Side chain replacements in a minibinder for a GntR family regulator

The target is a GntR family transcriptional regulator from Streptomycetaceae, or possibly one domain of it: MNLDRSVPVWPQVADDLRRRLDAGEWGPGDRFPGTVDIAAQYDVSQSTAQKAVAAIRSEGRLRTVLGQGSFVCES

The starting design is a 92-residue minibinder: SNDFLSEKQKEEIAERLSNIMDKLVDLVEDPKLEKELEKFQEAHFEGKIGDDFLGFLRDFLKFMKKVSRKNPGSKEIKELIKDLKEVIKLAQ

This is the structural model for those sequences.
């Protein structure tokens, strides 16, 4: 994907993550990648990746399991 | 901080902790504090907290108090500190 770095980047990362989720790259109950991996995939800062993933969390699509990490919500 | 927490209590604690961290992202602008926050975020969101969960929460509270001292006008950070104190009570 091509990021437009002349405007805020984190919403573009969030949009692409939504597209990948909608396409079934991660299904219900799957582990969702960490922000270090996401930052590397998109060549963005960890802060940018955190903002993008926080947006996905706020939409109810991810859950965090205490001590185990982040997962895609069950349908 | 032991085997007495129900699964529902663990879910509530995780959800409230996630919300605190997500809100704090926009409030921390000092690069050194951002790097410290990233360590807490990685521990929680990537399942790397380890065995001492109460110790982790108390370390995070100490960090948030440091953030508040460096941003003394922020009511929002103080409200997040209140939320974390309630999370610690739930985890005890």
């Amino acid at each position: 994907m091509n990021l437009d770095r002349s405007v805020p980047v984190w919403p573009q990362v969030a949009d692409d993550l939504r597209r990948r989720l909608d396409a079934g790259e991660w299904g219900p109950g799957d582990r969702f990648p960490g922000t270090v991996d996401i930052a590397a995939q998109y060549d963005v800062s960890q802060s940018t990746a955190q903002k993008a993933v926080a947006a996905i969390r706020s939409e109810g699509r991810l859950r965090t399991v205490l001590g185990q990490g982040s997962f895609v919500c069950e349908s | 901080s032991n085997d007495f927490l129900s699964e529902k209590q663990k879910e509530e604690i995780a959800e409230r902790l996630s919300n605190i961290m997500d809100k704090l992202v926009d409030l921390v602008e000092d690069p050194k504090l951002e790097k410290e926050l990233e360590k807490f975020q990685e521990a929680h969101f990537e399942g790397k907290i380890g065995d001492d969960f109460l110790g982790f929460l108390r370390d995070f509270l100490k960090f948030m108090k440091k953030v508040s001292r460096k941003n003394p006008g922020s009511k929002e950070i103080k409200e997040l500190i209140k939320d974390l104190k309630e999370v610690i009570k739930l985890a005890q």

The binder's first helix runs past target Leu66, Thr64, Arg57, Ala54 and Lys51. Its second helix meets target Gln46 and Gln50 and reaches Gly34, Thr35, Arg57, Thr64 and Ser70, while its third also touches target Leu66. All structures and binding changes here are computed predictions, with nothing measured at the bench. Each variant is built on the baseline, the best design so far, and compared with it.

F45D replaces binder Phe45, on the second helix, which rests against target Arg57 and Thr64 and hydrogen bonds through its backbone to target Ser70. The variant is predicted to lose a great deal of affinity. Aspartate gives up those contacts and bonds to target Arg31 and Thr35, while binder Ile13 leaves target Leu66. The polar bonds apparently cannot make up for the ring's packing.

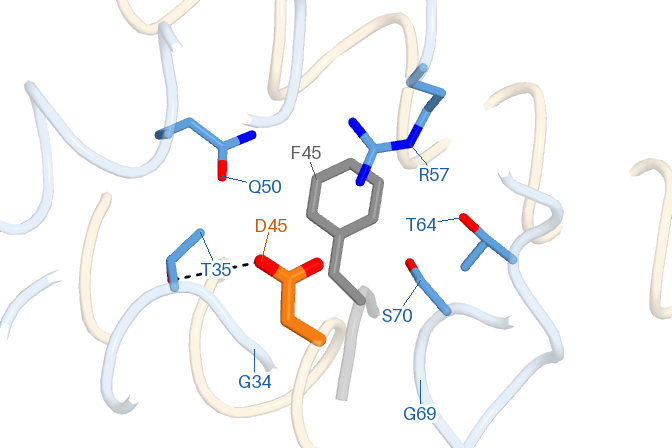
F45D, with the old side chain gray, the new one orange and target residues blue, including Thr35, Arg57, Thr64 and Ser70. Each close-up shows one of several predicted models, with close polar atoms joined by dashes; only those that persist from model to model count as bonds in the text.

F45Q puts a neutral amide in place of the same ring beside target Arg57 and Thr64. According to the prediction, it binds far worse than the baseline. The bonds to target Ser70 survive, and one forms to the backbone of target Pro33, but the packing is gone. This suggests that backbone pairing alone is not enough.

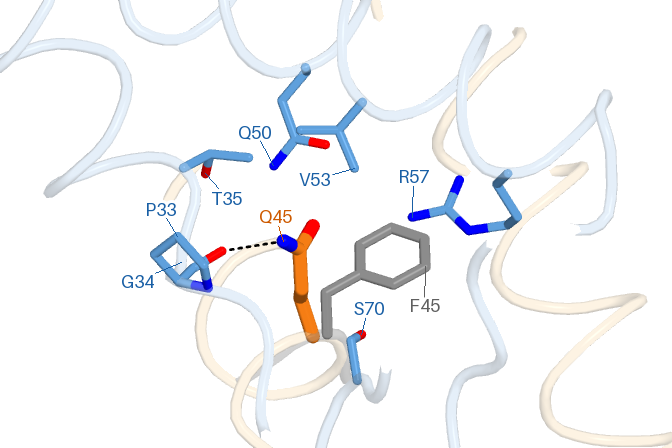
F45Q near target Pro33, Arg57 and Ser70.

Consider F45W, which enlarges the ring lying against target Arg57 and Thor64. Modelled binding worsens sharply. Tryptophan keeps both neighbours and bonds to target Gln50, but part of the bonding to target Ser70 is lost, and binder Glu46 shifts its hydrogen bond from target Thr35 to Gly34. Shape seems to matter as well as aromatic character.

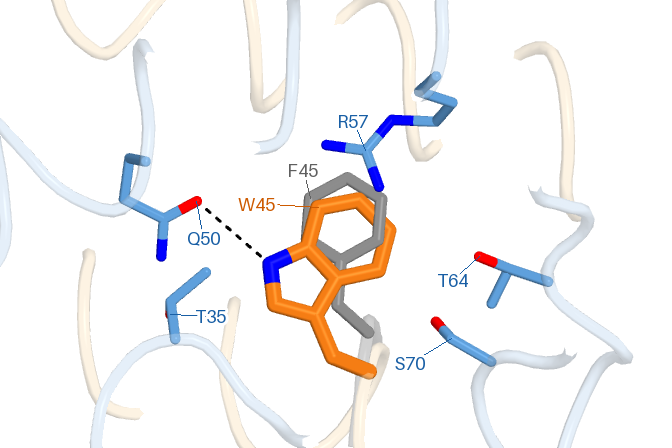
F45W near target Gln50, Arg57, Thr64 and Ser70.

F45E swaps the phenyl ring for a long acidic side chain next to target Arg57 and Thr64. Honestly, the prediction looks like a big step backward. An acid might seem a natural partner for arginine, but the modelled complex is too uncertain for any contacts to be read from it.

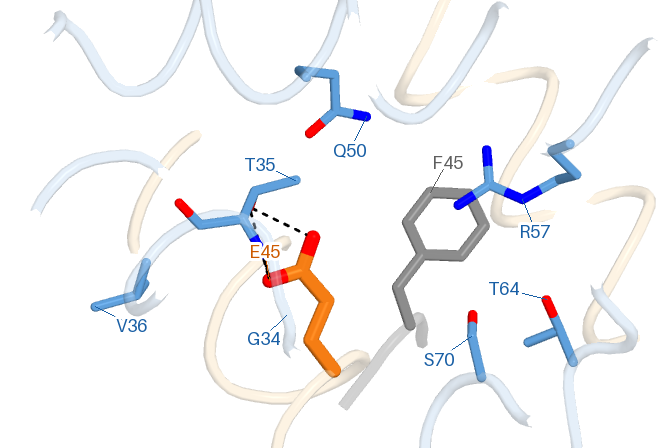
F45E near target Thr35, Arg57 and Thr64.

D22P replaces binder Asp22, on the first helix, which touches target Ala54 and forms a salt bridge with target Arg57. Predicted binding is impaired. Proline still meets Ala54, but the bridge disappears, as do hydrogen bonds from binder Ser18 and Glu46. Both the missing charge and proline's tendency to distort helices could contribute.

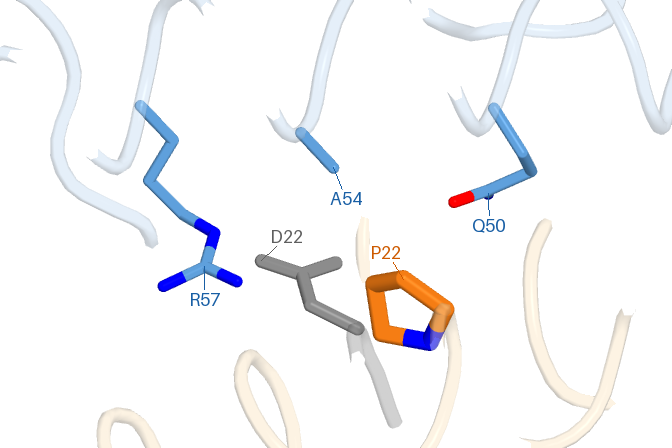
D22P near target Gln50, Ala54 and Arg57.

F45R puts a positive charge where the binder's phenyl ring meets target Arg57 and Thor64. It is expected to be much looser than the baseline. No reliable arrangement of the complex emerges, so repulsion from Arg57 is only a guess. Losing phenylalanine's fit would better explain why acids fare badly too.

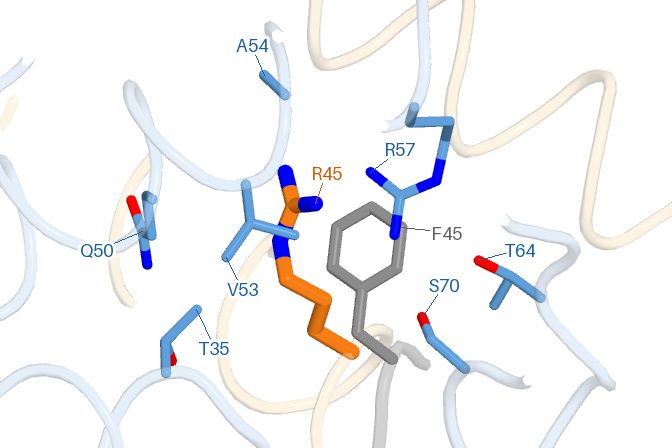
F45R near target Gln50, Arg57 and Thor64.

F53W enlarges binder Phe53, on the third helix, which leans on target Leu66. The variant loses affinity in the prediction. Tryptophan touches the same leucine and gains no new partner, so its extra bulk may simply be hard to accommodate.

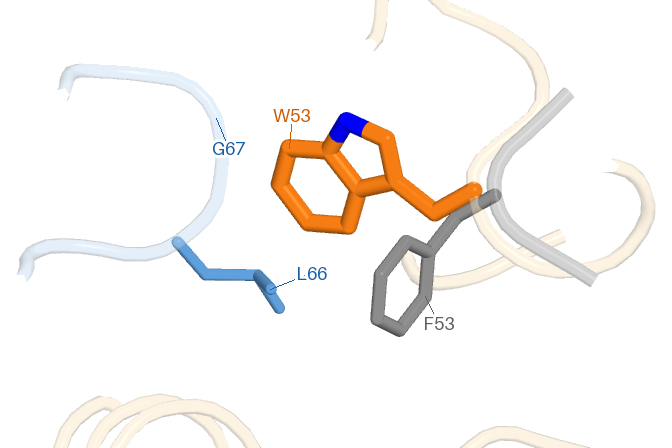
F53W near target Leu66 and Gly67.

F53L trades that ring against target Leu66 for a smaller, branched side chain. According to the prediction, it binds better, and it becomes the baseline. The partner is still Leu66, so contacts alone do not explain the gain. Taken with tryptophan, the result suggests that a compact hydrophobic residue fits more comfortably here.

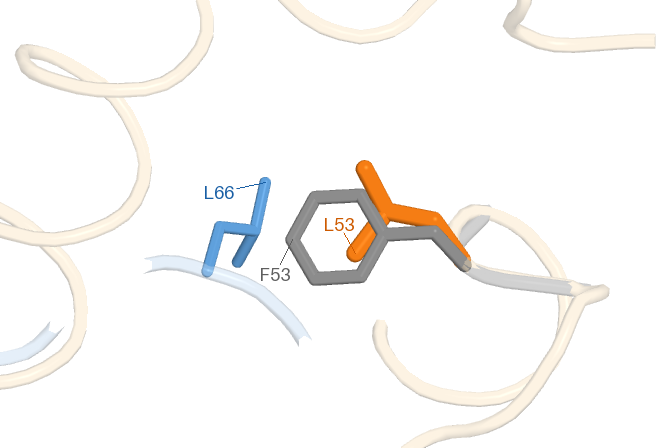
F53L beside target Leu66.

Consider G47S, which adds a side chain to binder Gly47, a loop residue that only grazes target Gly67, Gln68 and Gly69. Computed binding is far worse. Serine nestles against Gln68 and hydrogen bonds to the backbones of Gln68 and Gly69, so the loss comes despite added contacts. The loop may need glycine's small size or its unusual backbone freedom.

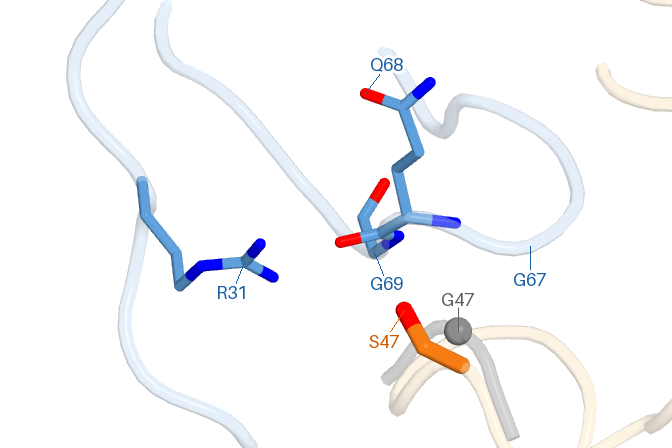
G47S near target Gly67, Gln68 and Gly69.

E38N shortens and neutralizes binder Glu38, which lies on the second helix against target Gln46. This looks like an improvement in the model, and it joins F53L in the baseline. Asparagine keeps the Gln46 contact, while binder Glu46 loses its bond to the backbone of target Thr35. A small amide may suit this polar patch better, though the contacts offer no clear reason.

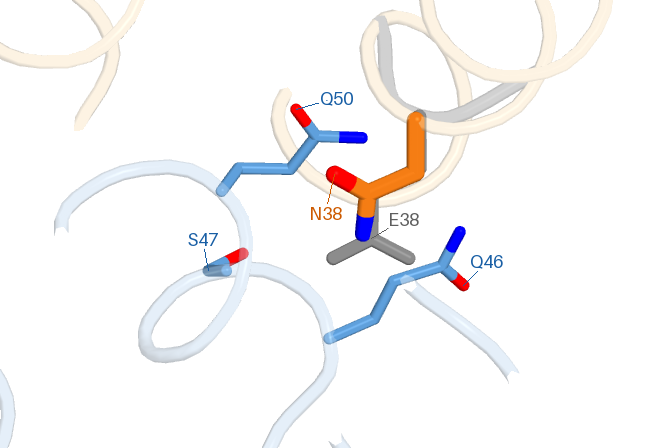
E38N near target Gln46, Ser47 and Gln50.

G47L places a hydrophobic side chain where the binder's glycine skims the target from Gly67 to Gly69. Predicted binding is severely impaired. Leucine hardly engages that stretch, although binder Glu46 picks up hydrogen bonds to target Thr35. With polar and greasy replacements both costly, loop geometry is a likelier cause than polarity.

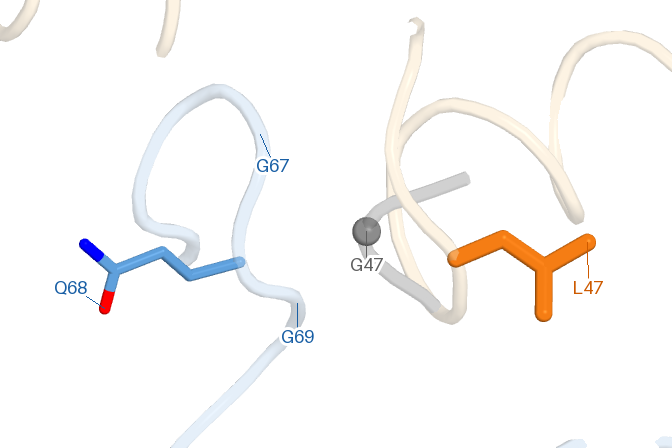
G47L near target Gly67, Gln68 and Gly69.

N2M changes binder Asn2, in the N-terminal loop, which has no lasting contact with the target. The variant is predicted to be about indistinguishable from the baseline and is not kept. Methionine reaches target Leu66 and Gly67, but packing from a presumably mobile chain end may be worth little.

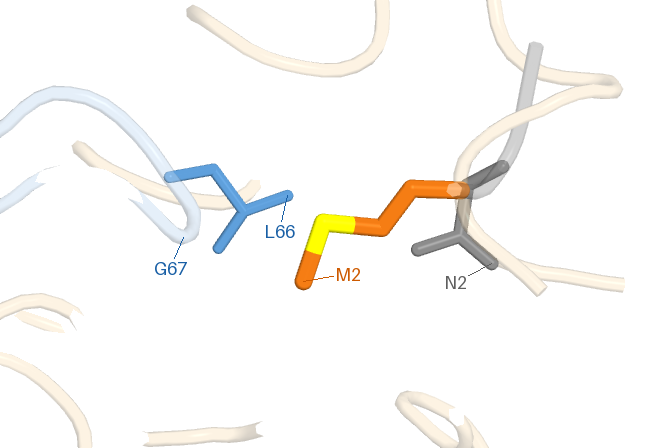
N2M near target Leu66 and Gly67.

L90I alters binder Leu90, on the fourth helix and away from the interface. The variant roughly keeps its predicted affinity, and the baseline stands. Isoleucine finds no target partner either, and such a conservative replacement probably disturbs the fold very little.

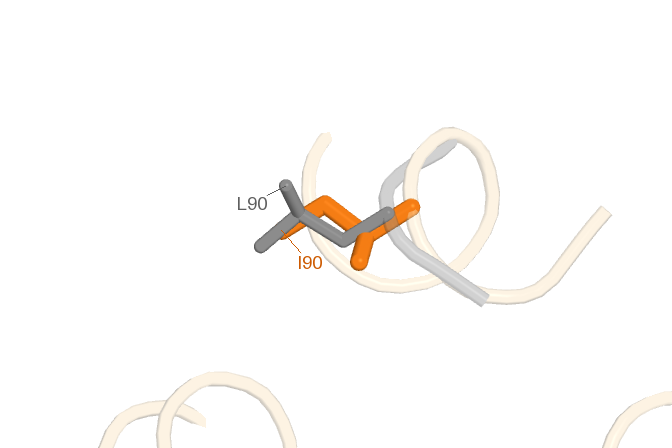
L90I, with no target residue near enough to show.

F4H replaces binder Phe4, an N-terminal loop residue with no consistent partner on the target. According to the prediction, it binds much as the baseline does, and it is set aside. Histidine also stays unengaged, which likely explains why the change in polarity matters so little.

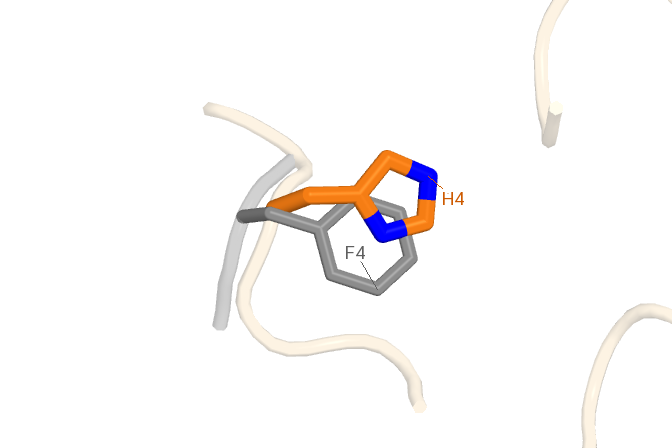
F4H, with no target residue in range.

Consider G47Q, a long polar replacement for the binder glycine that brushes target Gly67, Gln68 and Gly69. Modelled binding falls steeply. Glutamine lies against Gly67 and Gln68 and bonds to the Gly67 backbone. As with serine, the new contacts seem unable to repay the cost of a side chain in this loop.

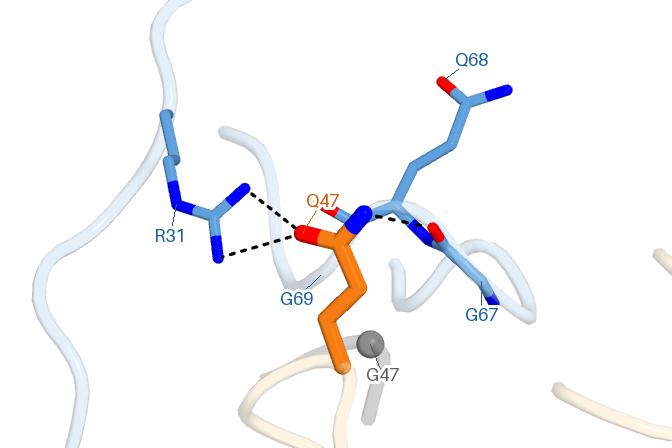
G47Q near target Arg31, Gly67, Gln68 and Gly69.

D26F replaces binder Asp26, on the first helix, which makes only glancing contact with target Lys51. This looks like a step forward in the prediction, and it joins F53L and E38N in the baseline. Phenylalanine settles against target Trp10 and Lys51. The tryptophan ring and lysine's hydrocarbon stem plausibly offer nonpolar surface that aspartate cannot use.

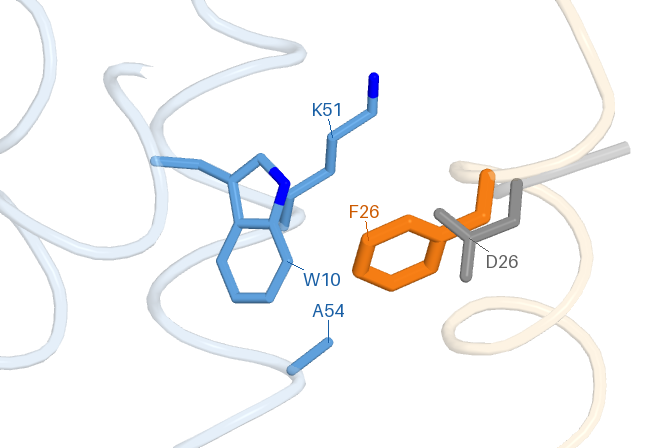
D26F near target Trp10, Lys51 and Ala54.

K10R keeps the charge of binder Lys10, on the first helix, which lies along target Leu66. Computed binding is essentially unchanged, so lysine stays. Arginine preserves the packing and adds a hydrogen bond to the Leu66 backbone, which may do little more than replace a bond to water.

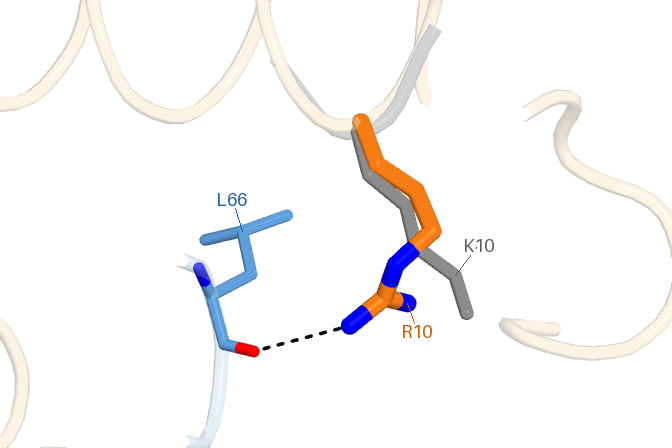
K10R beside target Leu66.

F45T puts a short, branched alcohol in place of binder Phe45, with its contacts to target Arg57, Thr64 and Ser70. It is expected to be far looser than the baseline. Those contacts give way to backbone hydrogen bonds with target Arg31 and Gly69. Binder Ser18 now engages target Arg57 and Thr64, but apparently cannot stand in for the ring.

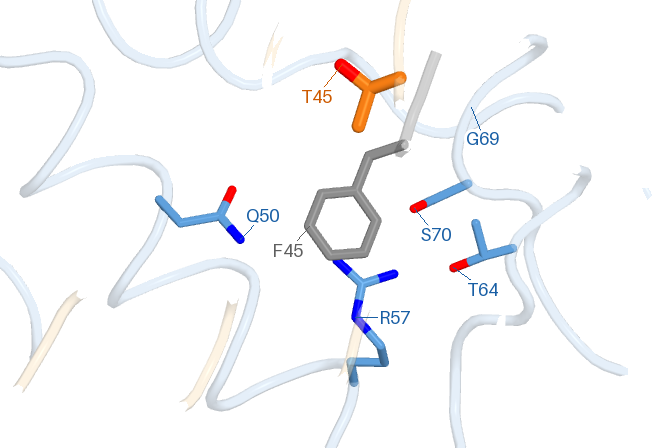
F45T near target Arg57, Thr64, Gly69 and Ser70.

The best design overall is D26F+E38N+F53L. It is predicted to bind far better than the start, with a confidently modelled interface in which binder Asn38 also hydrogen bonds to target Ser47.

Its sequence is: SNDFLSEKQKEEIAERLSNIMDKLVFLVEDPKLEKELNKFQEAHFEGKIGDDLLGFLRDFLKFMKKVSRKNPGSKEIKELIKDLKEVIKLAQ

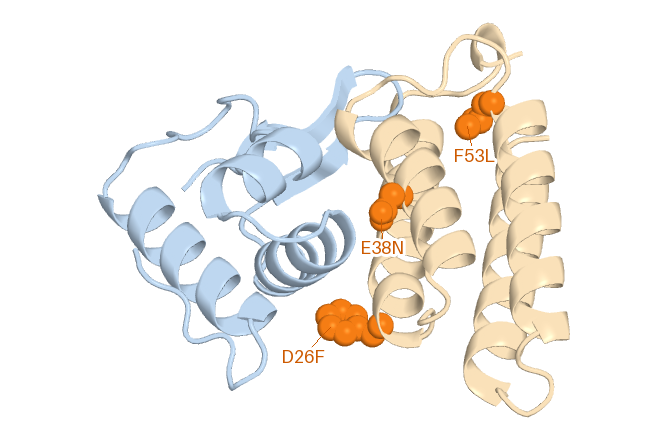
The final complex, with the target pale blue, the binder pale orange and the side chains of D26F+E38N+F53L as orange spheres.

Above all, the predictions favor keeping binder Phe45 and Gly47. Phe45 covers target Arg57 and Thr64 while pairing its backbone with target Ser70, and every charged, polar or larger aromatic replacement tried there is very costly. At binder position 47, serine, leucine and glutamine all fare far worse than glycine, even when they add contacts.

Around that core, the predictions favor a compact hydrophobic leucine at binder position 53, which joins binder Lys10, Ile13 and Ala14 around target Leu66. They also favor phenylalanine at 26 against target Trp10 and Lys51, a small neutral amide at 38 beside target Gln46 and Ser47, and aspartate over proline at 22, opposite target Arg57. The replacements tried at binder positions 2, 4, 10 and 90 make little computed difference. The things to avoid are losing the phenyl ring at 45, adding a side chain at 47, adding bulk at 53 and putting proline into the helix at 22.